# Reshaping a minibinder for a cyclophilin-like fold protein

The target is a cyclophilin-like fold protein from Enterobacteriaceae, possibly one domain of a longer chain: MLIKMTIGQRHYDIELEDNPTAKAFIQQLPLTLTMQELNGNEKFADLSHSLITHPIGPEIVHKGDLMLYGRQTLVLFYETFRTSYRYTPIGRVVAPVTLEDAIGHSSIEVNFLMIQPVNHQ

The starting design is a helical minibinder of 88 residues: GSEALEKFVKENFSEEDAEILIALGEKREEEGIDDPFLSPEFLKKNTLKVIEAAQKSYSESDSEELKDLANGLRYIVASLRKKKAEAQ

This is the structural model for those sequences.
Amino acid sequence: MLIKMTIGQRHYDIELEDNPTAKAFIQQLPLTLTMQELNGNEKFADLSHSLITHPIGPEIVHKGDLMLYGRQTLVLFYETFRTSYRYTPIGRVVAPVTLEDAIGHSSIEVNFLMIQPVNHQ
Amino acid sequence: GSEALEKFVKENFSEEDAEILIALGEKREEEGIDDPFLSPEFLKKNTLKVIEAAQKSYSESDSEELKDLANGLRYIVASLRKKKAEAQ
């Protein structure tokens, strides 16, 4: 299943995981978050509602991965790197090549929307 | 669990600092949402320094639970630094 992420004038499709956490995340949409910078490789924001979680140790996170830390911290990775931390996968950006150009290194506003099935506007 | 966290912080931190860290751990375990550490009345002198020290200490432990808590503290530290900068 796909959703749309918008940062400024850039639009990205996110392919969601087939898991309870991703389904719970969809129930929060439409969602606008101010996402804060961490380490030059991830953005994060706390959701207003906790989600069901099933943390895994991914060992490597990839550019475009959308994950949950704990029960409410949404994380968008915009670099690929090794981690020892645990996250619940939510989805991934389909074509993430230009993602860091859209994101920058400051806090950003990010919109998450359901993709409408009728038109591809 | 919380028992492992309480033992670790009581052995490695002052009584006052351990109380802060135990409260933080309990709140995140219970609700998983914004905890009192992000509220203005909890941003006391040295709270940020205590959390930064815990993040380092937890990340260096052999406990997978404490290492994961260290990750959560990274997000909390980033948020507290932003709020502290905005309040000045």
């Amino acid at each position: 299943m796909l959703i749309k992420m918008t940062i400024g004038q850039r639009h990205y499709d996110i392919e969601l995981e087939d898991n309870p956490t991703a389904k719970a995340f969809i129930q929060q949409l439409p969602l606008t978050l101010t996402m804060q910078e961490l380490n030059g490789n991830e953005k994060f924001a706390d959701l207003s509602h906790s989600l069901i979680t099933h943390p895994i140790g991914p060992e490597i996170v990839h550019k475009g991965d959308l994950m949950l830390y704990g029960r409410q911290t949404l994380v968008l990775f915009y670099e690929t790197f090794r981690t020892s931390y645990r996250y619940t996968p939510i989805g991934r950006v389909v074509a993430p090549v230009t993602l860091e150009d859209a994101i920058g290194h400051s806090s950003i506003e990010v919109n998450f929307l359901m993709i409408q099935p009728v038109n591809h506007q | 669990g919380s028992e492992a966290l309480e033992k670790f912080v009581k052995e490695n931190f002052s009584e006052e600092d351990a109380e802060i860290l135990i409260a933080l751990g309990e709140k995140r375990e219970e609700e998983g949402i914004d905890d009192p550490f992000l509220s203005p009345e909890f941003l006391k002198k040295n709270t940020l320094k205590v959390i930064e020290a815990a993040q380092k200490s937890y990340s260096e432990s052999d406990s997978e639970e404490l290492k994961d808590l260290a990750n959560g503290l990274r997000y909390i530290v980033a948020s507290l630094r932003k709020k502290k900068a905005e309040a000045q």

The site combines strands, which carry target Gln36, Leu38, Glu42, Phe44, Asp46 and Tyr69, with loops that include target Arg71, Tyr85, Arg86 and Tyr87. The binder meets this mix of aromatic and polar groups mainly through helix 5.

All structures and outcomes here are computed predictions, and none is a laboratory measurement. Each trial makes replacements in the best design so far, called the reference, and is compared with it.

## 1. Position 71

This trial puts tyrosine in place of Asn71, a helix 5 residue that rests against target Tyr69 and Tyr85 and hydrogen-bonds to target Tyr87. The variant comes out far behind in the prediction. It has no reliable placement on the target, probably because a large ring fits poorly among those tyrosines.

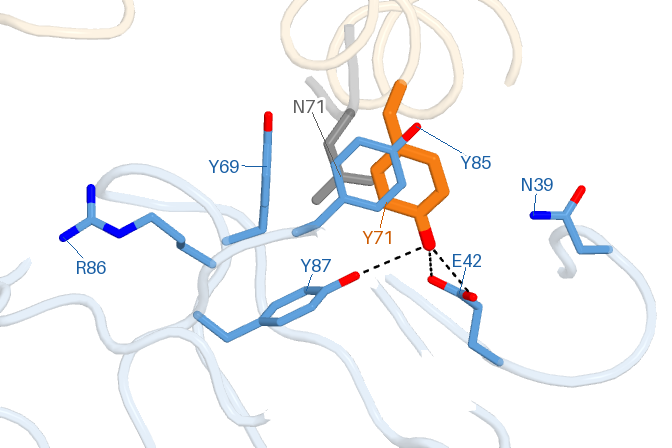
Tyrosine (orange) in place of binder Asn71 (gray), with target residues including Tyr69, Tyr85 and Tyr87 in blue. Only one of the repeated predictions is pictured each time, with dashes for its possible hydrogen bonds; the text goes by what most predictions agree on, which may be fewer bonds.

## 2. Positions 14, 45, 71 and 80

Proline goes in place of both Ser14 and Asn71, glutamate in place of Lys45, and phenylalanine in place of Leu80. Of these, only Asn71 steadily touches the target. The design falls far behind, and its binding position becomes uncertain. Proline lacks the asparagine's amide and may distort helix 5, though its effect is not isolated.

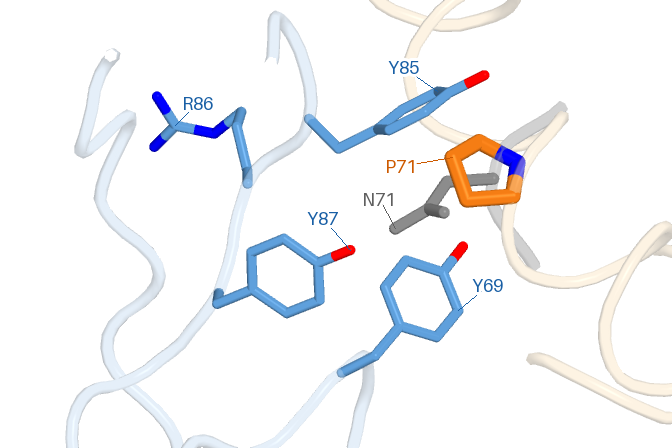
Proline in place of binder Asn71, overlaid on the reference pose near target Tyr69, Tyr85 and Tyr87.

## 3. Position 79

Arginine goes in place of Ser79, which hydrogen-bonds from helix 5 to target Gln36. This comes out ahead in the prediction and becomes the reference.

Binder Arg79 lies against target Phe44 and Asp46 and forms a salt bridge with the aspartate. Its length and positive tip probably let it use a surface beyond serine's reach. Binder Glu16 also gains contact with target Gln72 and the Thr73 backbone, although it now sits near the like charge of Asp46.

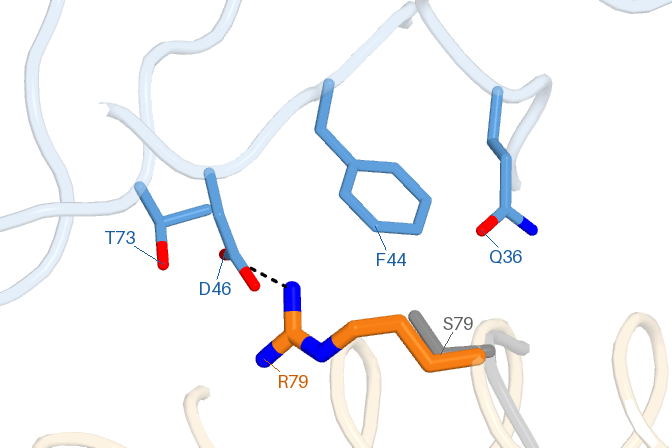
Arginine in place of binder Ser79, with target Gln36, Phe44 and Asp46.

## 4. Positions 16, 20, 69 and 71

The replacements are arginine in place of both Glu16 and Ile20, asparagine in place of Leu69, and alanine in place of Asn71. Glu16, on helix 2, hydrogen-bonds to the target backbone from Arg71 to Thr73. Ile20 and Leu69 graze target Tyr69, while Asn71 sits among the target tyrosines.

The prediction puts this variant far behind, with no dependable complex. Removing the hydrogen-bonding groups of Glu16 and Asn71 is a plausible cause.

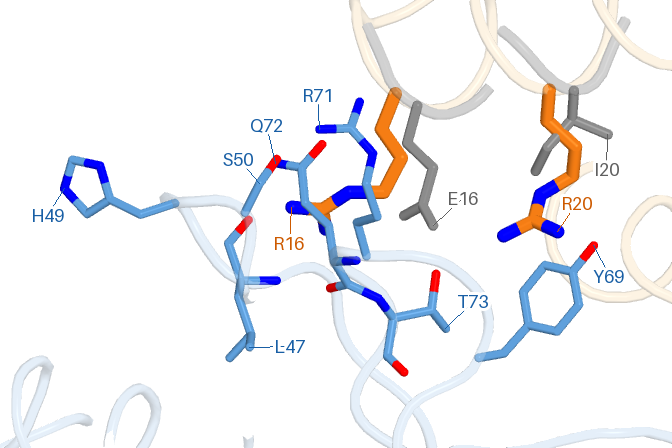
Arginines in place of binder Glu16 and Ile20, overlaid on the reference pose near target Tyr69, Arg71 and Gln72.

## 5. Position 55

On helix 4, tyrosine goes in place of Gln55, which brushes target Tyr85. The design comes out behind. The new ring makes similarly faint contact, binder Lys67 settles against target Ser84, and binder Glu16 loses its bond to the target Thr73 backbone. These shifts do not clearly explain the result.

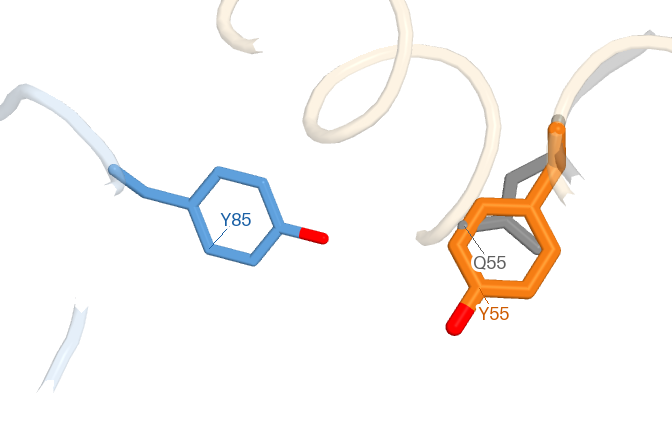
Tyrosine in place of binder Gln55, beside target Tyr85.

## 6. Position 74

Alanine goes in place of Arg74. This helix 5 arginine lies along target Leu38 and Tyr85, forms a salt bridge with Glu42 and hydrogen-bonds to Tyr87. The variant lands far behind and cannot be placed with confidence. A methyl group presumably replaces neither the long nonpolar stem nor the charged tip.

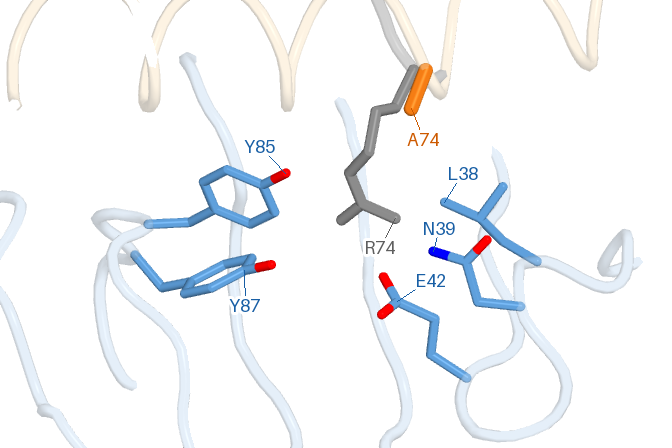
Alanine in place of binder Arg74, with target Leu38, Glu42, Tyr85 and Tyr87.

## 7. Positions 26, 36, 54 and 71

This trial has lysine in place of Glu26, serine in place of Pro36, leucine in place of Ala54, and glutamine in place of Asn71. Only Asn71, among the target tyrosines, has steady contacts. The combination comes out behind.

Binder Gln71 keeps those contacts and adds a hydrogen bond to the target Arg86 backbone, but binder Glu16 and Tyr75 lose contact with the target Thr73 backbone and Glu42, respectively. The longer amide may nudge the helix, or the other replacements may alter the fold.

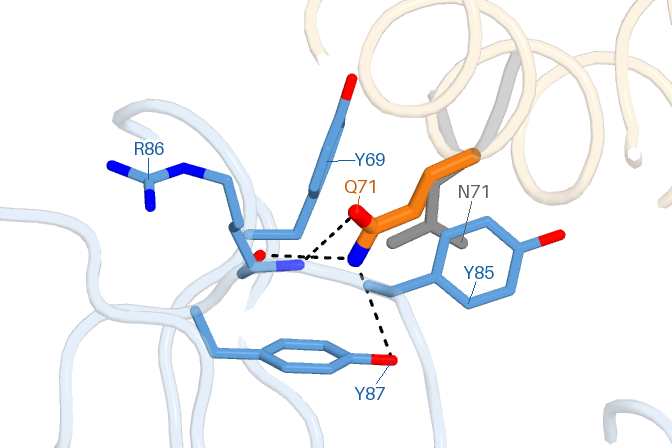
Glutamine in place of binder Asn71, with target Tyr69, Tyr85, Arg86 and Tyr87.

## 8. Position 78

Glutamine goes in place of Ala78, a helix 5 residue that touches target Phe44 and makes a backbone hydrogen bond to target Gln36. The result is far behind the reference, with no trustworthy binding position. The helix probably runs too close to the target here to accommodate a longer side chain.

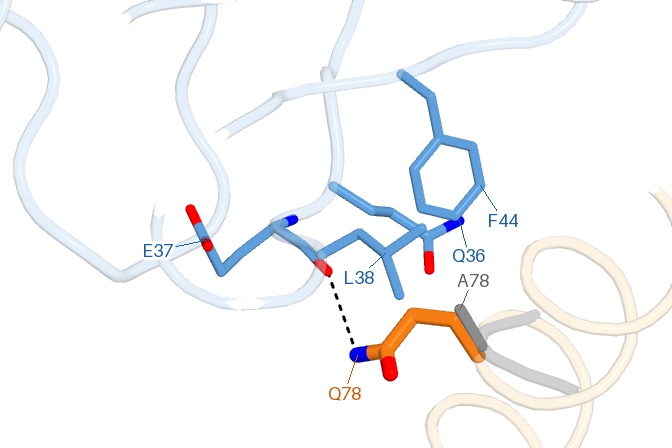
Glutamine in place of binder Ala78, with target Gln36, Leu38 and Phe44.

## 9. Position 75

Histidine goes in place of Tyr75 on helix 5. The tyrosine nestles among target Leu38, Phe44, Tyr69, Thr73 and Val75 and hydrogen-bonds to Glu42 and Tyr87. This design comes out far behind, and the complex is uncertain. A smaller, more polar ring likely cannot both fill the pocket and reach its polar partners.

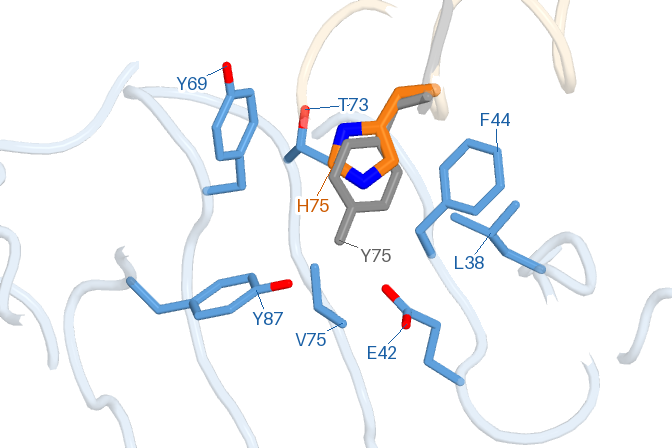
Histidine in place of binder Tyr75, with target Leu38, Glu42, Phe44 and Tyr87.

## 10. Positions 16, 67, 74 and 78

Isoleucine goes in place of both Glu16 and Ala78, glutamate in place of Lys67, and glutamine in place of Arg74. Glu16 holds the target backbone around Gln72, Ala78 meets target Phe44, Lys67 skims target Ser84 and Tyr85, and Arg74 pairs with target Glu42.

The variant trails by a wide margin and has no reliable placement. Lost charge at position 74 and added bulk at 78 would both fit the earlier single replacements, but their shares cannot be separated.

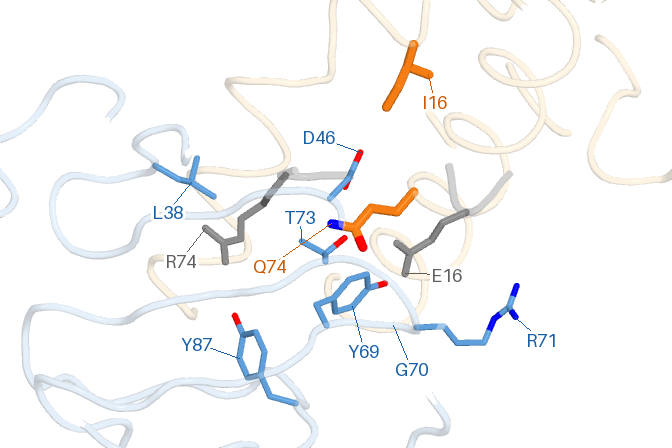
Isoleucine in place of binder Glu16 and glutamine in place of Arg74, overlaid on the reference pose near target Leu38, Arg71 and Tyr87.

## 11. Position 24

On helix 2, phenylalanine goes in place of Leu24, which has no lasting target contact. The design comes out ahead and becomes the reference, carrying Phe24 alongside Arg79.

The new ring also stays off the target. Binder Gln55 gains a hydrogen bond to target Tyr85 and binder Ser59 moves against that ring, while binder Glu16 releases the target Thr73 backbone. The benefit may be indirect, through altered packing of the binder's helices.

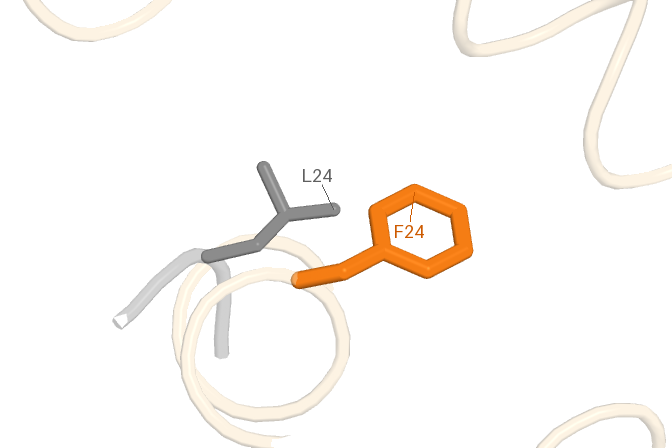
Phenylalanine in place of binder Leu24, with no target residue near enough to draw.

## 12. Position 75

This time arginine goes in place of Tyr75, the ring in the pocket around target Leu38, Phe44 and Val75. The prediction leaves it far behind.

Binder Arg75 still meets target Leu38, Phe44 and Tyr87 and forms a salt bridge with Glu42, but loses Tyr69, Thr73 and Val75. Binder Glu64 gains a salt bridge to target Arg86, while binder Glu16 loosens its hold. New charge pairs apparently cannot make up for a well-fitted aromatic ring.

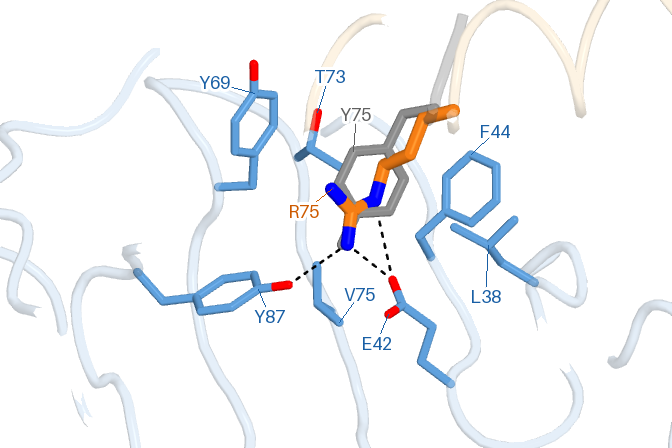
Arginine in place of binder Tyr75, with target Glu42, Phe44, Tyr69 and Val75.

## 13. Positions 55, 71, 72 and 83

Glutamate goes in place of both Gln55 and Lys83, glutamine in place of Asn71, and alanine in place of Gly72. Gln55 hydrogen-bonds to target Tyr85, Asn71 to target Tyr87, and the Gly72 backbone to target Tyr69. Lys83 has no steady partner. The variant comes out far behind.

Binder Glu55 loses the Tyr85 bond, and binder Gln71 trades Tyr87 for the target Arg86 backbone. Binder Ala72 presses against target Tyr69, which loses contact with binder Ile20. Crowding there may contribute, along with the altered hydrogen bonds.

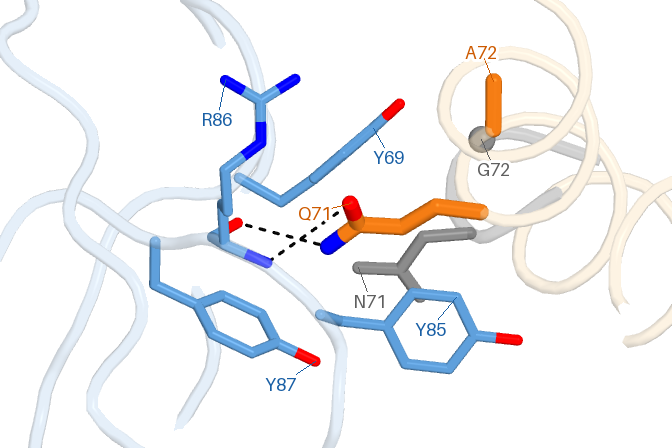
Glutamine in place of binder Asn71 and alanine in place of Gly72, with target Tyr69, Tyr85 and Tyr87.

## 14. Positions 14, 19, 64 and 79

Here histidine stands in place of Ser14, tryptophan in place of both Glu19 and Glu64, and lysine in place of Arg79. Glu19 and Arg79 form salt bridges with target Arg71 and Asp46, respectively, while Ser14 and Glu64 make glancing contacts. The design falls behind.

Binder Lys79 preserves the arginine's contacts, binder His14 bonds to target Gln72, and binder Trp64 leans on target Arg86. However, the Arg71 salt bridge disappears and binder Glu16 loses bonds to the target backbone, which may outweigh the gains.

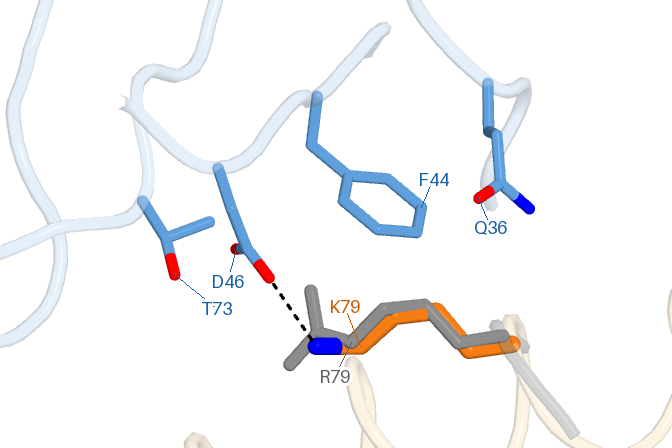
Lysine in place of binder Arg79, with target Phe44 and Asp46.

## 15. Positions 50, 71, 82 and 83

Serine goes in place of Val50, glutamine in place of both Asn71 and Lys82, and glutamate in place of Lys83. Asn71 bonds to target Tyr87, and Lys82 lies along target Gln36 and bonds to Ser107. The others have no steady target contact. This set comes out far behind.

Binder Gln71 again swaps Tyr87 for the target Arg86 backbone, and binder Gln82 only grazes Gln36. Binder Glu16, Arg74 and Ala78 also lose hydrogen bonds, suggesting a broadly loosened interface.

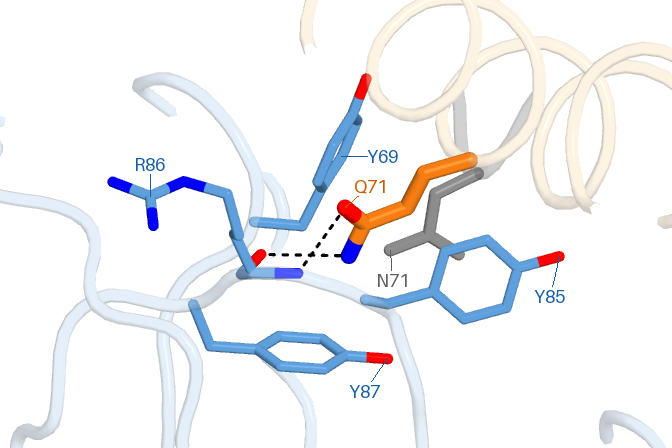
Glutamine in place of binder Asn71, near target Tyr69, Tyr85, Arg86 and Tyr87.

## 16. Positions 44, 53, 55 and 59

Across helices 3 and 4, glutamate goes in place of both Lys44 and Ala53, tyrosine in place of Gln55, and alanine in place of Ser59. Only Gln55 and Ser59 steadily touch the target, both at Tyr85. The variant comes out ahead, and all four replacements enter the reference.

Binder Ala59 stays against Tyr85, while binder Tyr55 has no steady target contact. Binder Glu64 gains a salt bridge with target Arg86, which may help, and binder Glu16 shifts toward target Arg71. No single replacement can take the credit. Tyr55 alone falls behind in trial 5, so its effect may depend on its surroundings or be outweighed here.

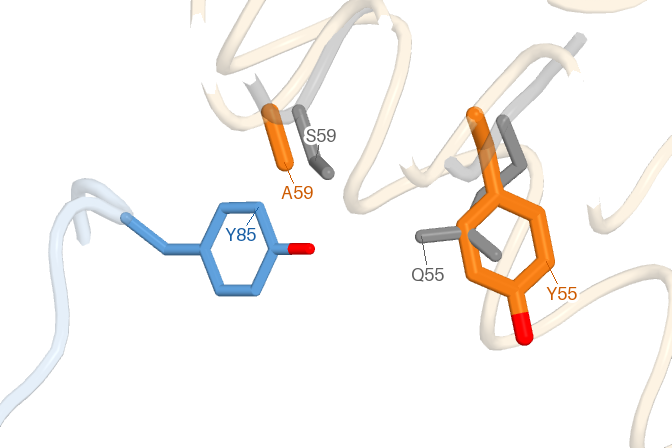
Alanine in place of binder Ser59 and tyrosine in place of Gln55, with target Tyr85.

## 17. Position 30

Lysine goes in place of Glu30, a helix 2 residue with no steady target contact. The design comes out about level, so the reference stays. The lysine finds no target partner either, which probably explains why reversing the charge matters so little.

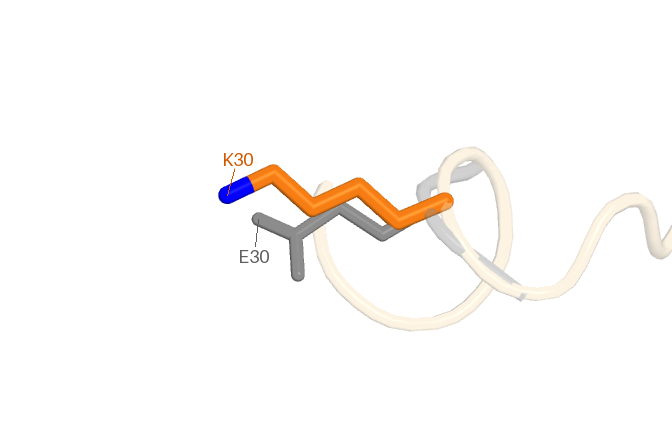
Lysine in place of binder Glu30, with no target residue near enough to draw.

## What the predictions favor

The best design comes from trial 16 and carries Phe24, Glu44, Glu53, Tyr55, Ala59 and Arg79. It comes out far ahead of the starting design, with a confidently predicted interface.

Its sequence is: GSEALEKFVKENFSEEDAEILIAFGEKREEEGIDDPFLSPEFLEKNTLKVIEEAYKSYAESDSEELKDLANGLRYIVARLRKKKAEAQ

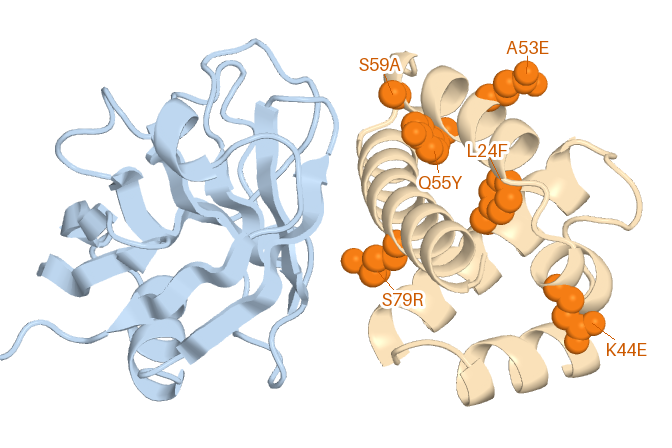
The final complex, with the target in pale blue, the binder in pale orange, and side chains that differ from the start as orange spheres.

The predictions favor an interface carried by binder helix 5. It needs tyrosine at position 75 to fill the pocket and bond to target Glu42 and Tyr87, arginine at 74 to pair with Glu42, and a compact asparagine at 71 among the target tyrosines. A long, positive side chain at binder position 79 suits target Phe44 and Asp46, while binder position 78 is best kept small.

Combined replacements give weaker support for keeping binder Gly72 and Lys82, along with Glu16 and Glu19 facing the region around target Arg71. Positions off the interface are also worth exploring, as binder Phe24 shows.

For predicted binding, the changes to avoid are extra bulk where helix 5 lies close to the target, shortening binder Arg74, and giving up binder Tyr75, even for a new salt bridge.